# Editing an antibody Fv against a DUF2917 family protein

The target is a DUF2917 family protein from Betaproteobacteria. Its site combines strands carrying hydrophobic and polar side chains with loops rich in charge.

Target sequence: MSTCREMTLRDGEILSLSHARGREITVLAGRLWITEEASNDDVWLEAGQHANLSGDGLAVIESVGASCVEIH

Starting Fv: VH: DVQLKQSGSSLVQPSQSLSVTCTVSGFSLSEYSVHWVRQSPGKGLEWLGVIWTEDAVTYNAAFISRLSITKDNSKSQVFFKMNSLQARDTAIYYCARLGDLLIEPDEKDYWGQGTSVTVSS VL: DIQVTQTPSSLSASLGGKVTITCKTSQDVDYYLAWYQHKPGKGPRLLIHYTSILQPGIPSRFSGSGSGRDYSFSISNLEPEDIATYYCLQDGYLRTFGGGTKLEIK

Computed backbone of the complex, before any changes:
Amino acid sequence: MSTCREMTLRDGEILSLSHARGREITVLAGRLWITEEASNDDVWLEAGQHANLSGDGLAVIESVGASCVEIH
Amino acid sequence: DVQLKQSGSSLVQPSQSLSVTCTVSGFSLSEYSVHWVRQSPGKGLEWLGVIWTEDAVTYNAAFISRLSITKDNSKSQVFFKMNSLQARDTAIYYCARLGDLLIEPDEKDYWGQGTSVTVSS
Amino acid sequence: DIQVTQTPSSLSASLGGKVTITCKTSQDVDYYLAWYQHKPGKGPRLLIHYTSILQPGIPSRFSGSGSGRDYSFSISNLEPEDIATYYCLQDGYLRTFGGGTKLEIK
């Protein structure tokens, strides 16, 4: 198994990310559920997928199962 | 040499805020996350949260409404702020660079010296 | 939230003896369980992670085992420097410490 040198999240771990606009979230392993302040839609990411955040406020990122995540 | 140095002990009045600064050396906050843990007489050790290299934060759910962890990579500093302290918050507060078995199986923990906080009127 | 029950809360044992501490979790933590030593005036010290893997520099008289929801930590051949409070930490979910075990050596 490759070593996750970025962020290793536990099942149900919730990340709070302020000032999220312009950041990119990539899932290297596992699944994420992302909501942004003032966003109408949830975003689900599977391994190998990414999303670009566009809101100026808080992004909340929930790990579904264990995950390995990269944020740029 | 990896070191985490914390701001000194404080006496806090009930309902006031605690601020602790953790200054790190020997490693970069852009490469390692920093955890916060406290030790209290009533509950022993409690994990409070982590600030990741990407500036995202995971908080212990019991503290999320009154805890804020931020950092300044250029100053090598992590900032811990907890609001609305009560007597049960009397504890020694630690910042730490904790090992992660998924990154390096034999990676060592590094702990700050602790900041003793007493909440009394 | 996951509950971690650590027993016993205190122990008294003789030099050269062996003690065993148990942690039970409310959910399967899939071996993500660590053991820490904490002495007054010092920061906590990680002894064992992932159930049974000793940290570098930790003597082999410290050991851990378990699976699922049931985990054990043992110290054999007790020495005076082992006087401390010991904690388990589960890391399969949001991190939760056990309540701690104070070890005295008589």

Numbering is sequential along each chain, so it may differ from standard antibody numbering. All structures and binding effects here, however believable, are predictions rather than measurements.

Initially, the second binding loop of VH lies against target Met7, Leu9, Glu13, Leu15 and Ile71, and the backbone of VH Val57 hydrogen-bonds to that of target Ser16. The third VH loop reaches target Cys4, Arg5 and Thr8, while VL meets Arg10 and Asp11. Each variant is built from and compared with the best design so far, called the parent sequence.

## VH T58S

What happens when VH Thr58 loses its methyl group?

Result: Computed binding goes up, and T58S is carried forward. Like threonine, serine rests against target Glu13 and hydrogen-bonds to it. The hydroxyl appears to be the useful part, though these unchanged contacts do not explain the gain.

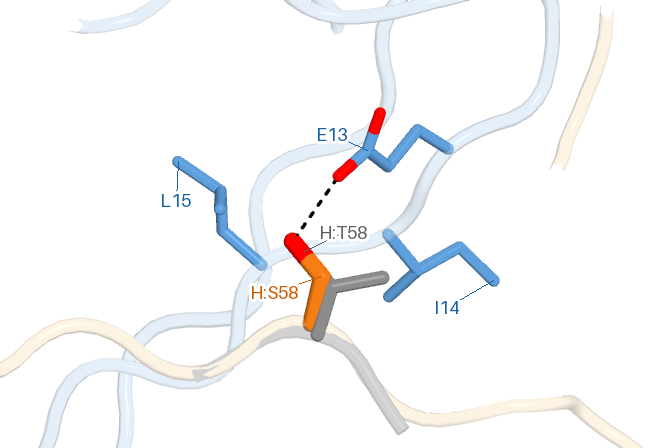
VH T58S beside target Glu13, Ile14 and Leu15, with the old side chain gray, the new one orange and target residues blue. Only one of the repeated predictions is pictured each time, with dashes for its possible hydrogen bonds; a bond that most other predictions lack is treated as absent in the text.

## VH V50Y and VL D91E

How does an aromatic ring at VH 50 fare alongside a longer acid at VL 91?

Result: The variant ranks far lower. In the parent sequence, VH Val50 has no lasting target contact, while VL Asp91 holds target Arg10 through a salt bridge and a backbone hydrogen bond. The variant cannot be placed reliably on the target. Tyrosine may crowd its neighbours, or glutamate may overreach the arginine.

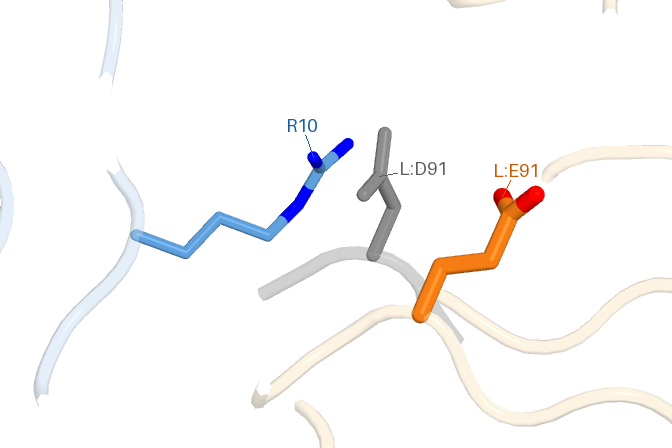
VL D91E with target Arg10.

## VH A56E

What does a negative charge do in place of VH Ala56?

Result: Computed binding goes down sharply. Alanine nestles against target Leu15 and Leu17, whereas glutamate leaves the binding mode uncertain. A larger, charged side chain probably fits poorly against these leucines, which offer nothing to compensate for the water it must shed.

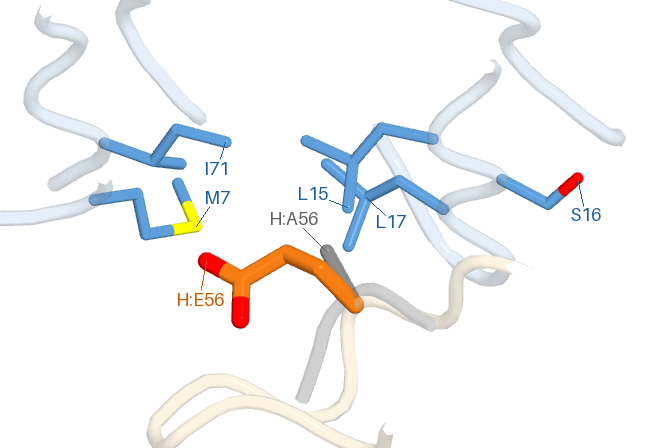
VH A56E among target Met7, Leu15, Ser16, Leu17 and Ile71.

## VH T53A and VL L94F

What follows from shrinking VH Thr53 and making VL Leu94 aromatic?

Result: This pair ranks lower. Threonine only grazes target Glu6, and alanine makes no regular contact. Phenylalanine keeps leucine's contact with target Glu13 and adds Gly12. Elsewhere, VH Asp55 gains a salt bridge to target Arg23, but VH Ile103 leaves Arg5. The ring may nudge the interface, although neither edit is tested alone.

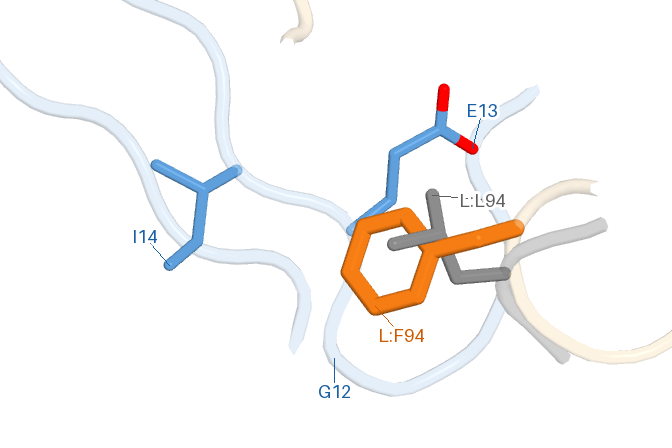
VL L94F near target Gly12, Glu13 and Ile14.

## VH L102S and VL R95K

How does the Fv respond to serine at VH 102 and lysine at VL 95?

Result: Computed binding goes down. VH Leu102 merely brushes target Met1 and Ser2, but VL Arg95 forms a salt bridge with Glu13 while lying against the like-charged Arg10. Neither replacement holds a target contact.

The Fv shifts, gaining contacts from VH Asp55 to target Arg23 and VL Tyr93 to Arg10. However, VH Trp52 loses Leu9 and Leu15, and VH Ser58 loses its hydrogen bond to Glu13. Lysine's charge may be insufficient without arginine's reach and shape.

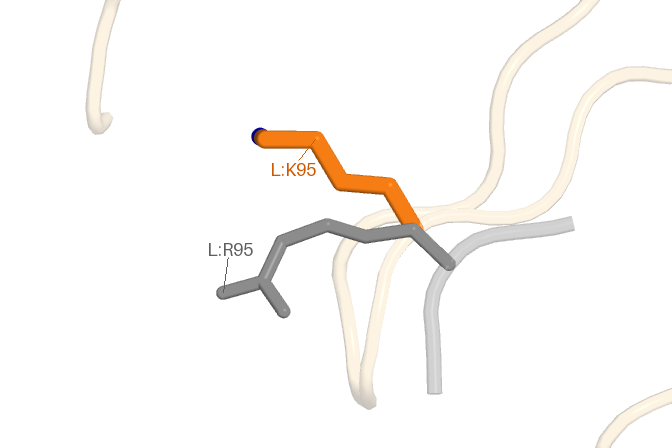
VL R95K, with the old binder laid onto the new pose and no target residue close enough to draw.

## VH I103W and VL R95Q

What is the effect of tryptophan at VH 103 with a neutral amide at VL 95?

Result: The variant ranks much lower. VH Ile103 normally lies against target Cys4 and Arg5, and VL Arg95 pairs with Glu13. With both replaced, no dependable complex emerges. Glutamine removes the repulsion from target Arg10 but cannot form the salt bridge, and tryptophan may be too bulky.

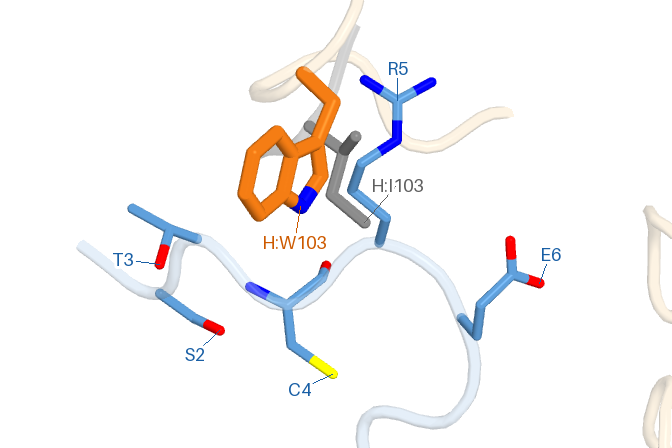
VH I103W laid onto the earlier design's pose, near target Ser2, Thr3, Cys4, Arg5 and Glu6.

## VH I103Q and VL Y93N

How do two amides compare with VH Ile103 and VL Tyr93?

Result: Down goes computed binding. Isoleucine's packing against target Cys4 and Arg5 dwindles to a glancing Arg5 contact with glutamine. Tyrosine lies on target Asp11, whereas asparagine meets Arg10, and VL Asp91 loses its backbone hydrogen bond to that arginine. Reduced nonpolar surface at either position could be responsible.

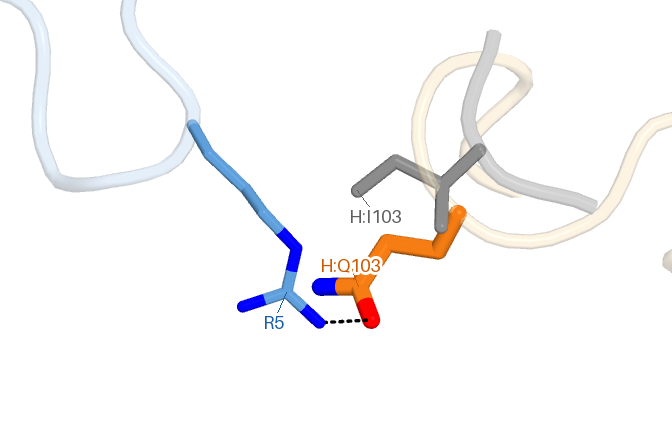
VH I103Q beside target Arg5, with the old binder laid onto the new pose.

## VH T53N/A56G

What happens with asparagine at VH 53 and no side chain at VH 56?

Result: The rank is about the same, so the parent sequence stays. Asparagine loses threonine's faint contact with target Glu6. Glycine only skims Leu15, Ser16 and Leu17, where alanine sits against both leucines. New contacts from VH Asp55 to target Arg23 and VH Leu102 to Arg10 may offset the looser packing.

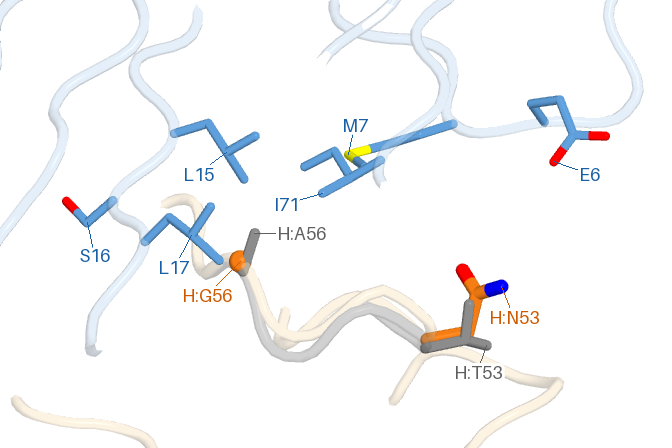
VH T53N/A56G with target Glu6, Met7, Leu15, Ser16, Leu17 and Ile71.

## VH W52Y/E54Q

What comes of exchanging VH Trp52 for tyrosine and neutralizing VH Glu54?

Result: The variant ranks higher and becomes the parent sequence. Tyrosine keeps tryptophan's contacts with target Met7 and Leu15, gives up Leu9 and adds a hydrogen bond to Glu13. Glutamine retains glutamate's Ile71 contact and backbone hydrogen bond with Arg23. It loses Met7 but no longer puts a negative charge near target Glu6.

Meanwhile, VH Leu102 gains target Arg10 and VH Ile103 loses Arg5. The new hydrogen bond and the relieved repulsion could both contribute.

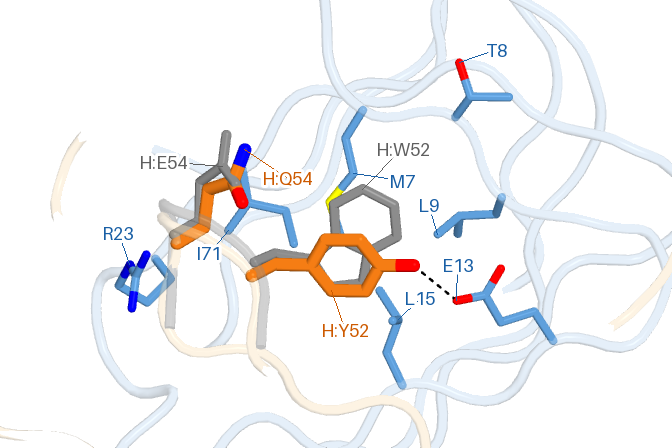
VH W52Y/E54Q with target Met7, Leu9, Glu13, Leu15, Arg23 and Ile71.

## VH S58N and VL D91E

How does the interface take larger polar side chains at VH 58 and VL 91?

Result: Computed binding goes down steeply. VH Ser58 hydrogen-bonds to target Glu13 and VL Asp91 pairs with Arg10, but their replacements yield no trustworthy placement. Both interactions may depend on short side chains. D91E is shared with an earlier large drop, which makes it suspect without isolating it.

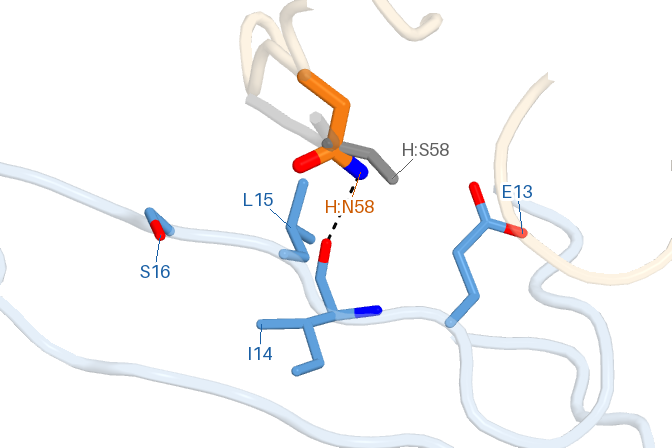
VH S58N near target Glu13, Ile14, Leu15 and Ser16.

## VH Y52F/Y59W

What if VH Tyr52 loses its hydroxyl while VH Tyr59 becomes tryptophan?

Result: This variant ranks far below the parent sequence. Phenylalanine still covers target Met7 and Leu15 but cannot hydrogen-bond to Glu13. At VH 59, tyrosine's light touch on target Ile14 and Ser16 becomes firmer packing against Ser16. The missing hydrogen bond is a plausible cause, though the bulkier tryptophan may share the blame.

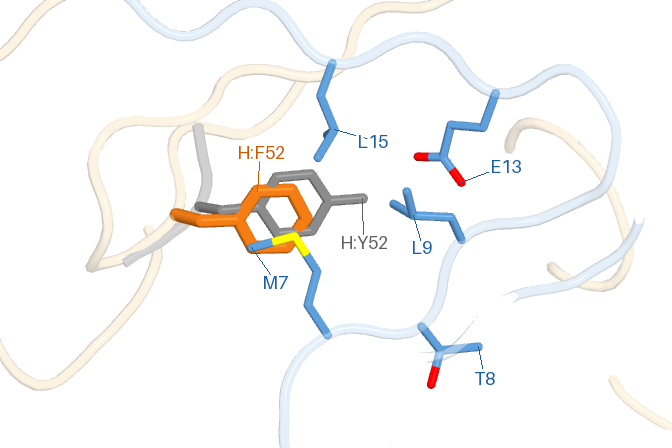
VH Y52F beside target Met7, Thr8, Leu9, Glu13 and Leu15.

## VH T53A and VL Y31N

What does trimming VH Thr53 do when VL Tyr31 becomes asparagine?

Result: Computed binding goes up, and both edits are kept. Neither position has a persistent target contact before or after. VH Gln54 gains target Met7, while VH Leu102 loses Arg10. The benefit may be indirect, through loop shape, but the contacts leave it unexplained. T53A also appears in a lower-ranked pair, so its own effect remains unknown.

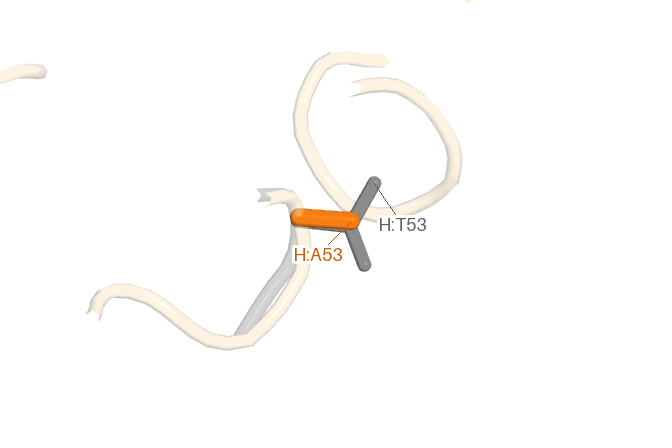
VH T53A, with no target residue close enough to draw.

## VH S33A

Does the hydroxyl of Ser33, in the first VH loop, matter?

Result: Computed binding is essentially unchanged, and the edit is not kept. Neither serine nor alanine engages the target. VH Asp100 gains a salt bridge to target Arg10 and VH Leu102 settles against the same arginine, so added contacts need not raise the rank.

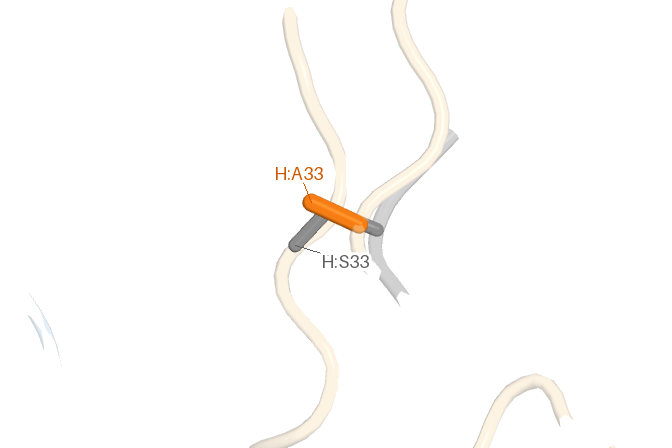
VH S33A, with no target residue near enough to be shown.

## VH D55L/L102I

How do leucine at VH 55 and isoleucine at VH 102 fare together?

Result: They rank lower. In this parent sequence, VH Asp55 forms a salt bridge with target Arg23, whereas leucine just grazes Leu17 and Arg23. At VH 102, faint contacts with target Ser2 and Thr8 give way to packing against Thr8 and Arg10, and VH Asp100 pairs with Arg10. Losing the Arg23 bridge may outweigh these gains.

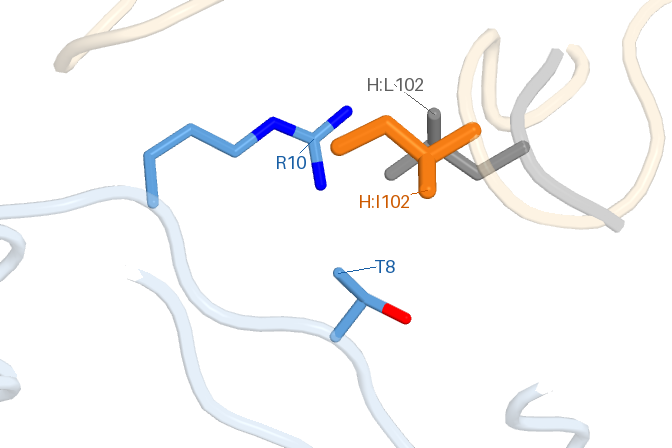
VH L102I with target Thr8 and Arg10.

## VH I103M/P105G

What do the more flexible methionine and glycine do in the third VH loop?

Result: The rank holds about level, leaving the parent sequence in place. Methionine lies against target Arg5 as isoleucine does, and neither proline nor glycine at VH 105 maintains a target contact. Preserved nonpolar packing may explain the tolerance.

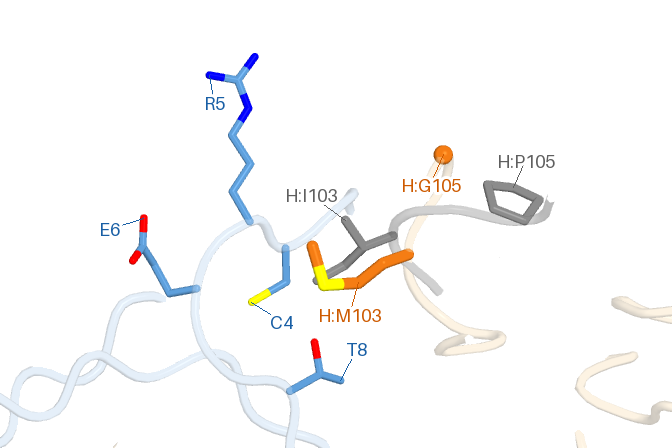
VH I103M/P105G near target Cys4, Arg5, Glu6 and Thr8.

## What this target wants from a binder

The best design carries VH W52Y/T53A/E54Q/T58S and VL Y31N. It ranks far higher than the starting Fv, and its interface is predicted with confidence.

Final Fv: VH: DVQLKQSGSSLVQPSQSLSVTCTVSGFSLSEYSVHWVRQSPGKGLEWLGVIYAQDAVSYNAAFISRLSITKDNSKSQVFFKMNSLQARDTAIYYCARLGDLLIEPDEKDYWGQGTSVTVSS VL: DIQVTQTPSSLSASLGGKVTITCKTSQDVDNYLAWYQHKPGKGPRLLIHYTSILQPGIPSRFSGSGSGRDYSFSISNLEPEDIATYYCLQDGYLRTFGGGTKLEIK

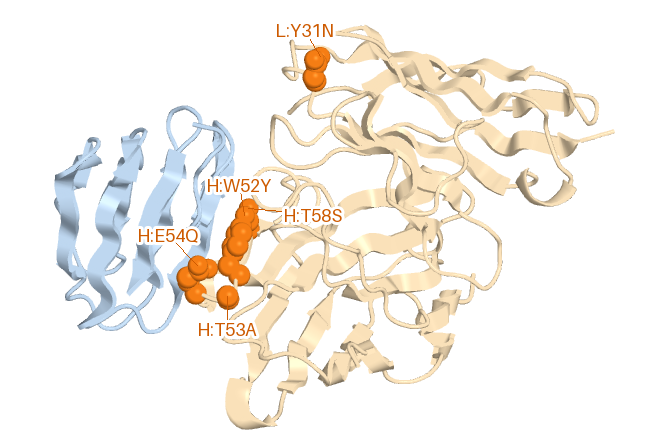
The whole final complex, with the target pale blue, the binder pale orange and side chains that differ from the start as orange spheres.

The predictions favor an interface carried by the second VH loop. Tyr52 covers target Met7 and Leu15 and, with the small hydroxyl-bearing Ser58, hydrogen-bonds to Glu13. Neutral Gln54 packs against Met7 and Ile71, acidic Asp55 pairs with Arg23, small Ala56 fits against Leu15 and Leu17, and Val57 bonds backbone to backbone with Ser16.

Around this core, they favor isoleucine or methionine at VH 103 against target Arg5 and a short acid at VL 91 for Arg10. VL Tyr93 and Leu94, against target Asp11 and Glu13, are worth retaining. So is VL Arg95, despite its nearness to Arg10.

The clearest predicted liability is glutamate at VH 56. Paired edits also argue, less directly, against removing the VH Tyr52 hydroxyl or VH Asp55 charge, lengthening VL Asp91, replacing VL Arg95, and putting tryptophan or glutamine at VH 103.